# Reading a designed binder against ferredoxin, one swap at a time

The target is ferredoxin, a small protein that carries electrons by means of an iron–sulfur cluster; the chain used here may be one domain of it.

Target sequence: MVKVTIDRPGCISCESCWTLCPDVFEQNPEDEFSEIMEQYRVNDNPAEGEVPEDLADCVWEAADSCPVTVIIVED

The site combines a helix bearing Asp57, Trp60, Glu61, Ala63 and Asp64, a strand with Ile72 and Val73, and loops contributing Asp7, Cys66, Pro67, Val68, Thr69 and Asp75. It is therefore rich in negative charge, with an aromatic ring and some greasy patches between the acids.

The binder is a 70-residue minibinder made of helices, and its first two helices face the target.

Starting binder sequence: SAAKRREFYKIVQRDFPKDEAKKIITAFKQLASLRAGGASAREVIREMEKRLRRPFNEPLVEAIEMALDN

This is the structural model for those sequences.
């Protein structure tokens, strides 16, 4: 499992994360910030998730593309 | 390469508090294009140190050079 954390209030809604890794990231329709897909959330927290290793590369790609570095990956 | 950037991110996230790590990585992303424009890796690092108002230790400098040049 790979741990993923989003500093959601810092998100600028650039769309890169949910474009590159739509299985893990989506735009919250109310605040427009990036959030973790419900199935991967830790404690139902949209800012914290654990994802299987076969999604690690797209999670890293999303973190790399974020211009404000709000996505943190711990593998 | 993406692999060298990921190594740099891991080093920073390990060695710095979360807020500092975010600032270092964000500065790298903003200033890495200077390398493609002809600046040396050292010039990019100096600009990062200037923006962050702190000198970088040698392990961090090496990680940035690897991420910029590979």

Both the structures and the outcomes here are computed, not measured: a structure prediction model scores each interface, and that score decides the call on binding. Each mutant is built on the incumbent, the best design so far, and replaces it only if predicted to bind better.

1. The first mutant carries two swaps, arginine 6 to tryptophan on helix 1 and lysine 29 to arginine on helix 2. In the incumbent, Arg6 forms a salt bridge with target Asp57 and packs on Trp60, while the Lys29 side chain hydrogen-bonds to the backbone of target Ala63, Asp64 and Cys66 and rests against Asp64. Predicted engagement of the target by the double mutant wanes, and the incumbent stays. The model settles on no reliable pose, so new contacts can't be read. Tryptophan cannot replace Arg6's charge opposite Asp57, which may contribute, but the two swaps are not separated.

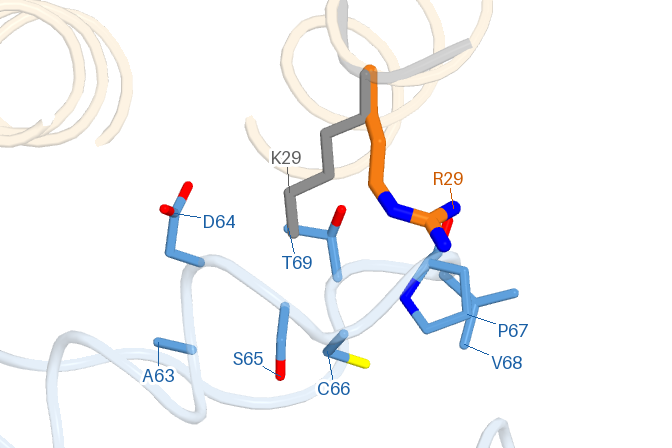
Lysine 29 (gray) to arginine (orange), laid onto the earlier design's pose, with target residues Ala63 to Thr69 in blue. Dashes in these pictures mark polar contacts in a single prediction; the text goes by what most predictions agree on, which may be fewer bonds.

2. Next comes lysine 23 to arginine, on helix 2. Lys23 has no steady contact with the target. Here is the call for this swap: predicted binding is up, and the mutant becomes the incumbent. Arg23 doesn't hold a steady target contact either, so the interface gives no explanation for the gain.

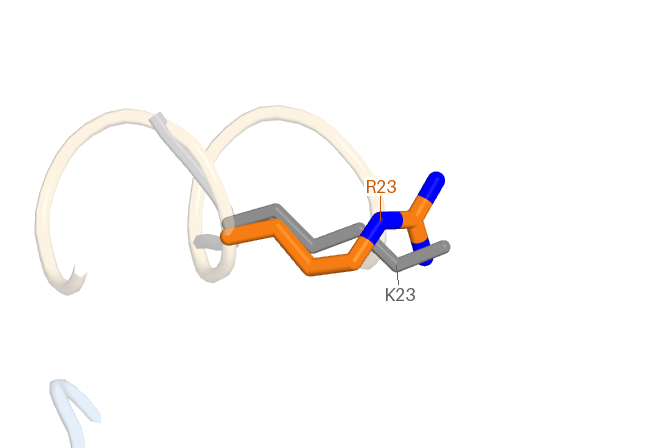
Lysine 23 to arginine, with no target residue close enough to be drawn.

3. Arginine 6 to leucine is tried alone. Arg6 still pairs with target Asp57 and lies against Trp60. Per the run, the swap appears to compromise binding severely, and the incumbent stays. No trustworthy pose emerges. Leucine is greasy but uncharged, so the likely cost is the lost salt bridge to Asp57.

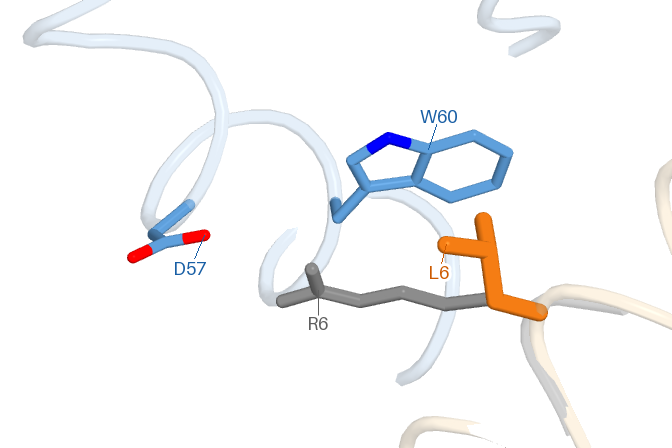
Arginine 6 to leucine, laid onto the earlier design's pose, near target Asp57 and Trp60.

4. This mutant pairs arginine 6 to glutamine with tyrosine 9 to phenylalanine, both on helix 1. Arg6 has its contacts with target Asp57 and Trp60; Tyr9 packs on Trp60 and Asp64 and hydrogen-bonds to Asp64. Predicted engagement drops steeply, and the incumbent stays. The pose is too uncertain to show replacement contacts. Glutamine gives up a charge and phenylalanine a hydroxyl, so either loss, or both, could matter.

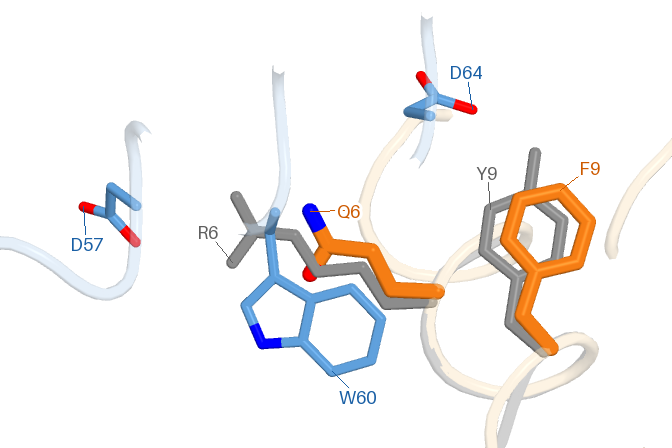
Arginine 6 to glutamine and tyrosine 9 to phenylalanine, laid onto the earlier design's pose, near target Asp57, Trp60 and Asp64.

5. Arginine 6 to serine now joins isoleucine 25 to leucine on helix 2. Arg6 holds target Asp57 and Trp60, and Ile25 packs on Thr69. The call for this pair is that predicted binding is sharply down; the incumbent stays. Again the model is unsure where the binder sits. Serine is small and neutral, a poor stand-in for arginine beside an acid, though the leucine's share is unknown.

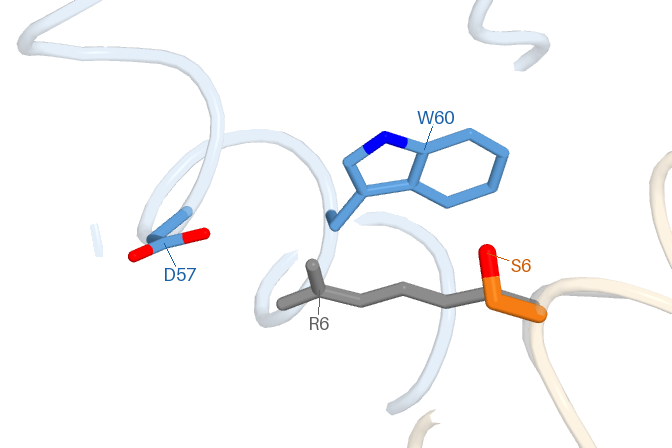
Arginine 6 to serine, laid onto the earlier design's pose, near target Asp57 and Trp60.

6. Here arginine 6 to tyrosine is combined with lysine 29 to glutamine. The residues replaced are the partner of target Asp57 and Trp60, and the lysine that reaches the backbone of Ala63, Asp64 and Cys66. Per the run, the pair appears to compromise binding by a wide margin, and the incumbent stays. No dependable contacts can be listed. Both swaps remove positive charge from an acidic neighborhood, a plausible reason that leaves their separate effects open.

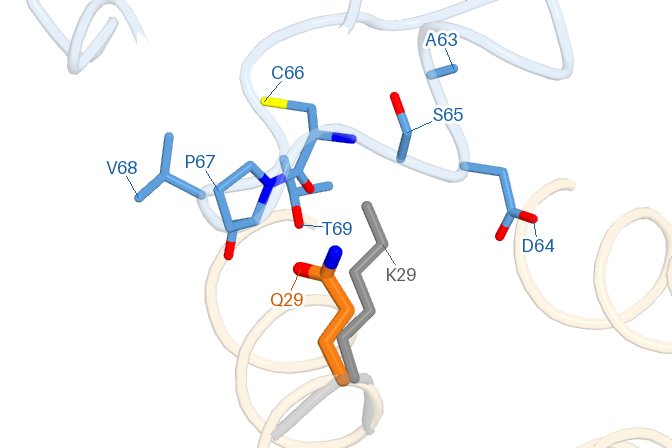
Lysine 29 to glutamine, laid onto the earlier design's pose, near target residues Ala63 to Thr69.

7. Two helix 2 lysines change: lysine 22 to asparagine and lysine 29 to tyrosine. Lys22 makes a salt bridge with target Asp7 and packs on Thr69; Lys29 has its backbone hydrogen bonds and its packing on Asp64. Predicted engagement wanes drastically, and the incumbent stays. The modelled placement is not reliable enough to interpret. Neither newcomer carries a charge, so lost attraction to the acids is a reasonable suspect, without saying which position matters more.

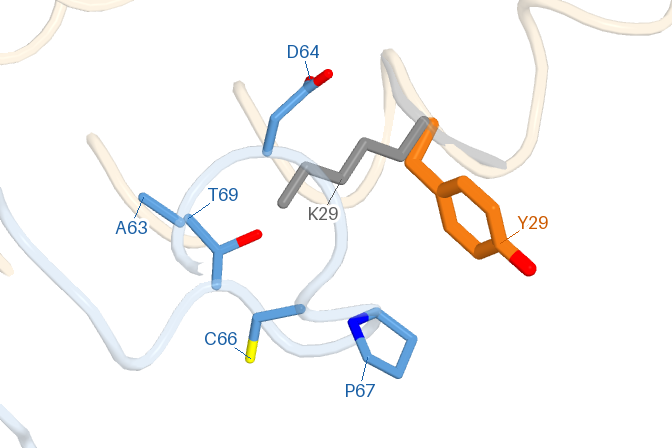
Lysine 29 to tyrosine, laid onto the earlier design's pose, near target Ala63, Asp64, Cys66, Pro67 and Thr69.

8. This mutant takes lysine 22 to valine and isoleucine 25 to lysine, one helical turn apart. Lys22 pairs with target Asp7 and packs on Thr69, which Ile25 also covers. The call here is that predicted binding is far down, and the incumbent stays. No firm pose shows what the new residues do. The pair moves the positive charge from position 22 to 25, and that relocation may not suit the fixed position of Asp7.

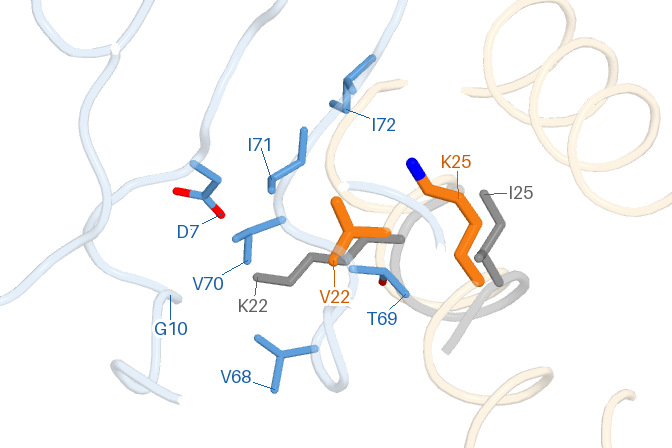
Lysine 22 to valine and isoleucine 25 to lysine, near target Asp7, Gly10 and the stretch Val68 to Ile72.

9. Arginine 6 to leucine returns, now with glutamine 13 to glutamate on helix 1. Arg6 serves target Asp57 and Trp60; Gln13 packs on Ile72. Per the run, the combination appears to compromise binding heavily, and the incumbent stays. Contacts are again unreadable. The leucine was already predicted to be very costly alone, so this mutant says little about glutamate 13.

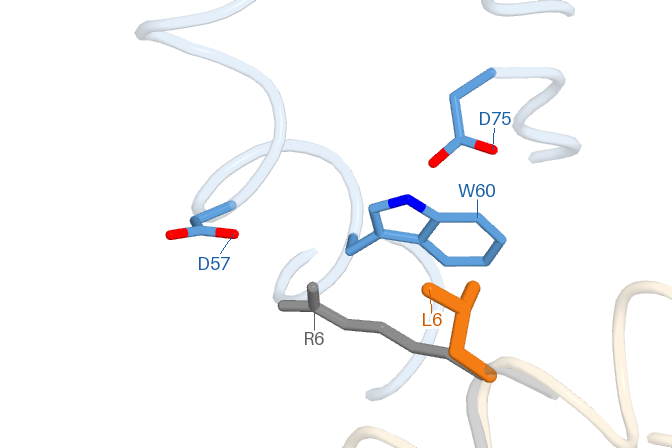
Arginine 6 to leucine, laid onto the earlier design's pose, near target Asp57, Trp60 and Asp75.

10. Arginine 6 to lysine keeps the positive charge, and tyrosine 9 to phenylalanine accompanies it. The old pair touches target Asp57, Trp60 and Asp64, with Tyr9 hydrogen-bonding to Asp64. Predicted engagement falls off badly, and the incumbent stays. No confident placement is available. Since the charge at position 6 is retained, the missing Tyr9 hydroxyl is one candidate; lysine's different shape is another.

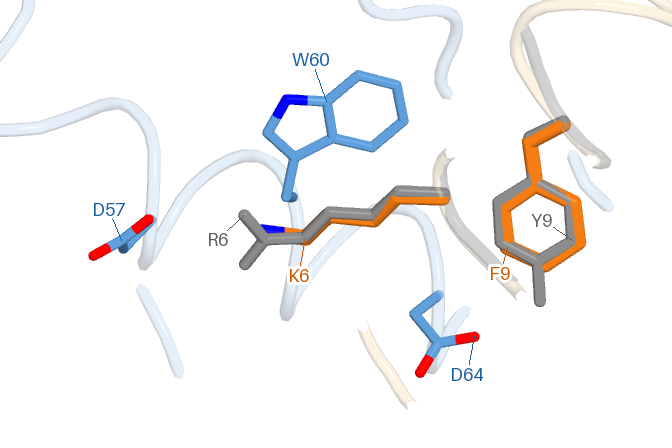
Arginine 6 to lysine and tyrosine 9 to phenylalanine, laid onto the earlier design's pose, near target Asp57, Trp60 and Asp64.

11. Alanine 2 to methionine, near the start of helix 1, is made together with alanine 32 to arginine on helix 2. Neither alanine has a steady target contact. The call is that predicted binding is up, and this mutant becomes the incumbent. Met2 now packs on target Glu61 and Asp64, while Arg32 only grazes Asp64. The longer methionine probably adds buried surface, but the pair shares the credit.

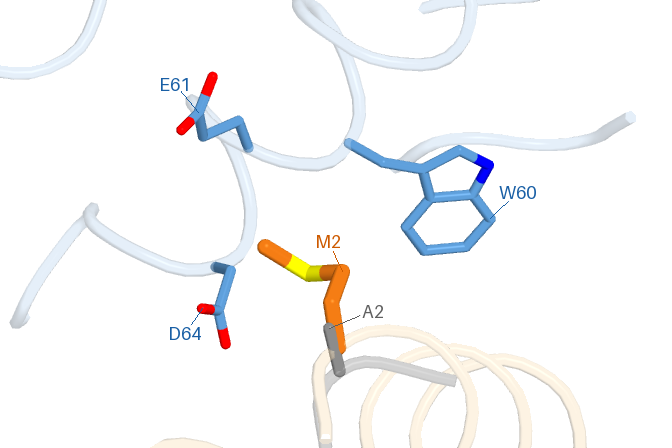
Alanine 2 to methionine, near target Trp60, Glu61 and Asp64.

12. Lysine 10 to isoleucine is a lone swap on helix 1. Lys10 packs on target Trp60 and forms a salt bridge with Asp75. Per the run, it appears to compromise binding, and the incumbent stays. Ile10 keeps the Trp60 contact, and Met2 gains one there too, but the Asp75 salt bridge is gone. That lost charge pairing is the likely cost.

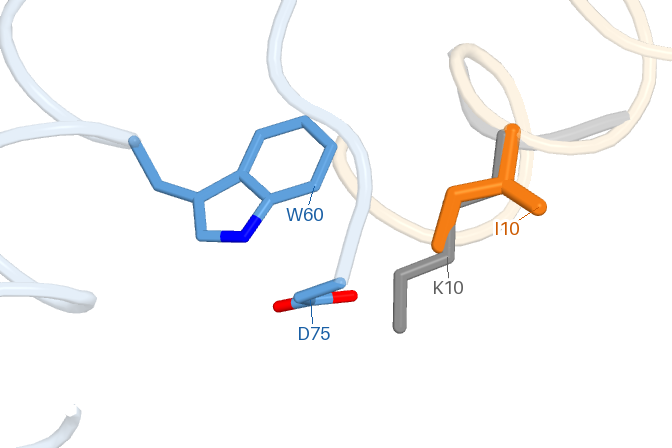
Lysine 10 to isoleucine, near target Trp60 and Asp75.

13. Phenylalanine 16 to glutamine, in a loop, comes with valine 44 to isoleucine on helix 3. Neither original residue steadily touches the target. Predicted engagement intensifies, and the mutant becomes the incumbent. The new residues make no steady target contact either, so the contacts leave the gain unexplained.

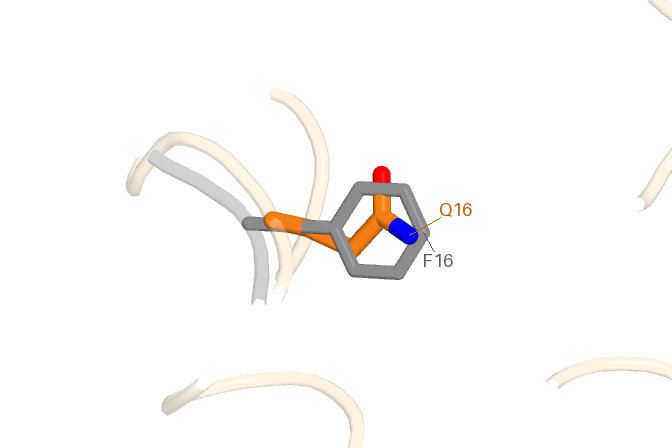
Phenylalanine 16 to glutamine, with no target residue close enough to be drawn.

14. Glutamine 13 to lysine is tested alone. Gln13 packs on target Ile72. The call is that predicted binding is steeply down, and the incumbent stays. Lys13 still packs on Ile72, and Arg6 even picks up a salt bridge with Asp75, so the contact list doesn't account for the drop. A charge placed against a greasy isoleucine is one possible reason.

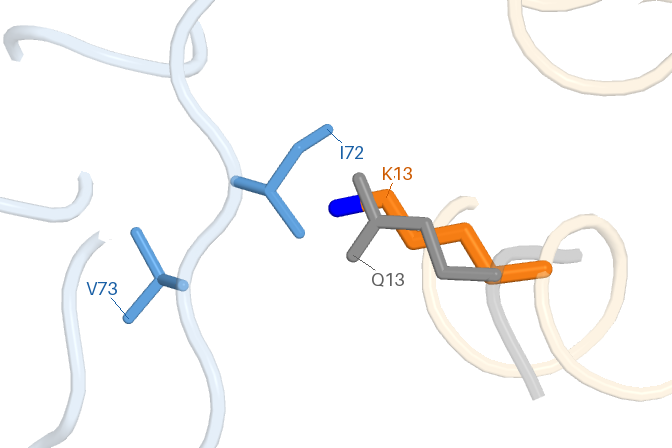
Glutamine 13 to lysine, near target Ile72 and Val73.

15. Tyrosine 9 to phenylalanine reappears, this time with threonine 26 to lysine on helix 2. Tyr9 packs on target Trp60 and Asp64 and hydrogen-bonds to Asp64; Thr26 hydrogen-bonds to Thr69. Per the run, the pair appears to compromise binding greatly, and the incumbent stays. The pose can't be trusted. Phenylalanine cannot make Tyr9's hydrogen bond, which may hurt, but lysine 26 could be equally responsible.

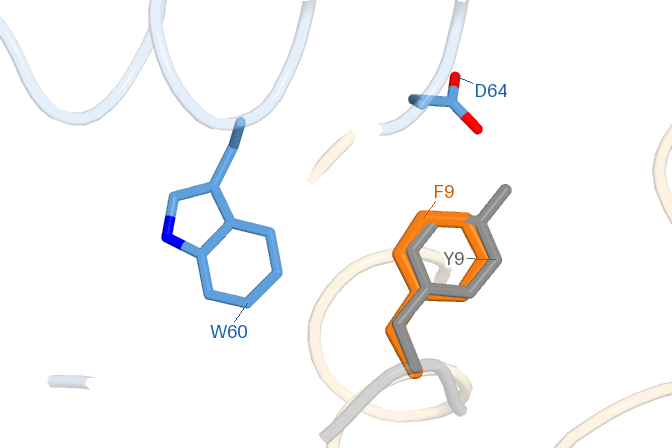
Tyrosine 9 to phenylalanine, near target Trp60 and Asp64.

16. Lysine 4 to asparagine on helix 1 is paired with lysine 18 to leucine on helix 2. Neither lysine steadily contacts the target. Predicted engagement intensifies, and the mutant becomes the incumbent. Leu18 now packs on target Ile72, Lys22 reaches Ile72 as well, and the Gln13 side chain hydrogen-bonds to the backbone of Val73. Greasy leucine suits isoleucine, a likely contributor, while Asn4 makes no steady contact.

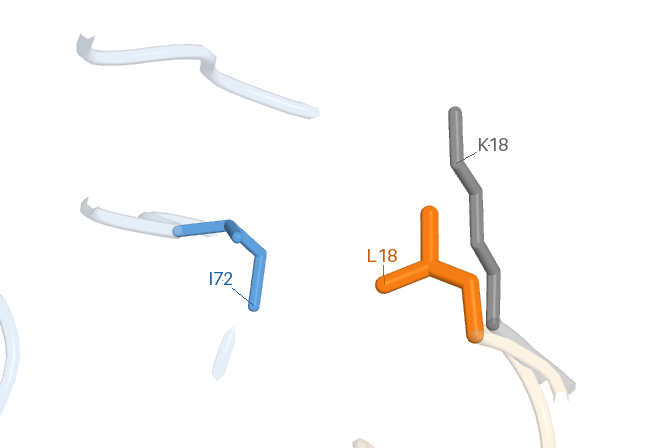
Lysine 18 to leucine, near target Ile72.

17. Phenylalanine 8 to leucine on helix 1 is combined with aspartate 69 to asparagine in a loop near the chain's end. Neither original residue has a steady target contact. The call is that predicted binding is flat, and the incumbent stays. The new residues don't touch the target steadily either; Lys22 loses its packing on Thr69, with no clear net effect.

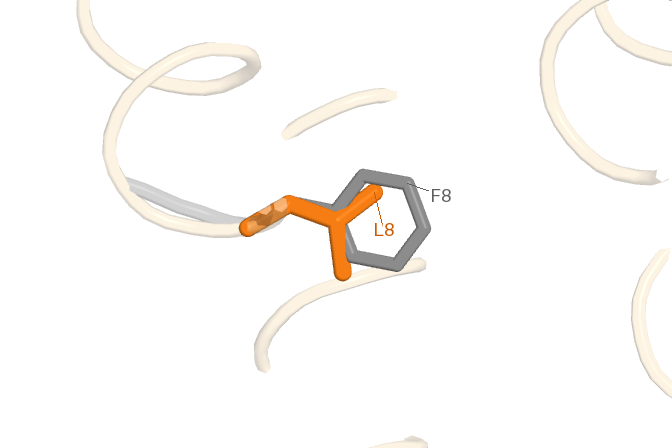
Phenylalanine 8 to leucine, with no target residue close enough to be drawn.

The overall best is thus the mutant with asparagine 4 and leucine 18, which also carries methionine 2, glutamine 16, arginine 23, arginine 32 and isoleucine 44. It is predicted to bind far better than the starting design.

Final binder sequence: SMANRREFYKIVQRDQPLDEAKRIITAFKQLRSLRAGGASAREIIREMEKRLRRPFNEPLVEAIEMALDN

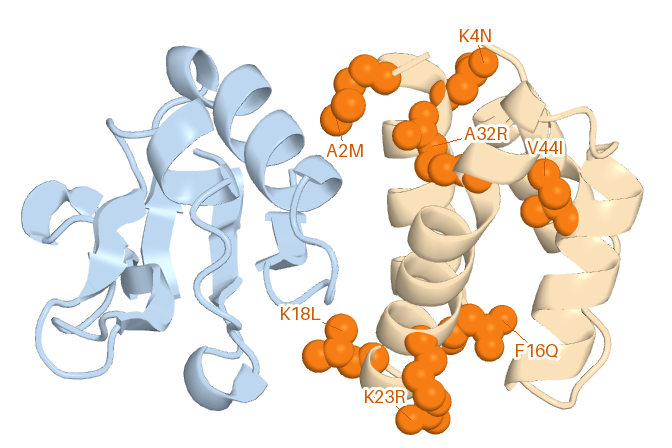
The whole final complex, target in pale blue and binder in pale orange, with side chains that differ from the start as orange spheres.

What does this target want from a binder? The predictions favor positive side chains placed opposite its acids. Arginine 6 faces Asp57, and no replacement tried there was predicted to help; leucine alone was very costly. Lysine 10 should keep its charge for Asp75, since isoleucine preserved the Trp60 contact and still lost ground. Lysines 22 and 29 look valuable for Asp7 and for the backbone around Asp64, but they were only changed alongside other residues. The same doubt covers tyrosine 9, isoleucine 25 and threonine 26.

Near Ile72, the predictions favor neutral glutamine at 13 and greasy leucine at 18, and they warn against lysine at 13. Methionine at 2 adds packing by the helix, though its gain is shared with arginine 32. Avoid trading away charges that already have partners, and don't judge by contacts alone: arginine 23 was predicted to help without steadily touching the target.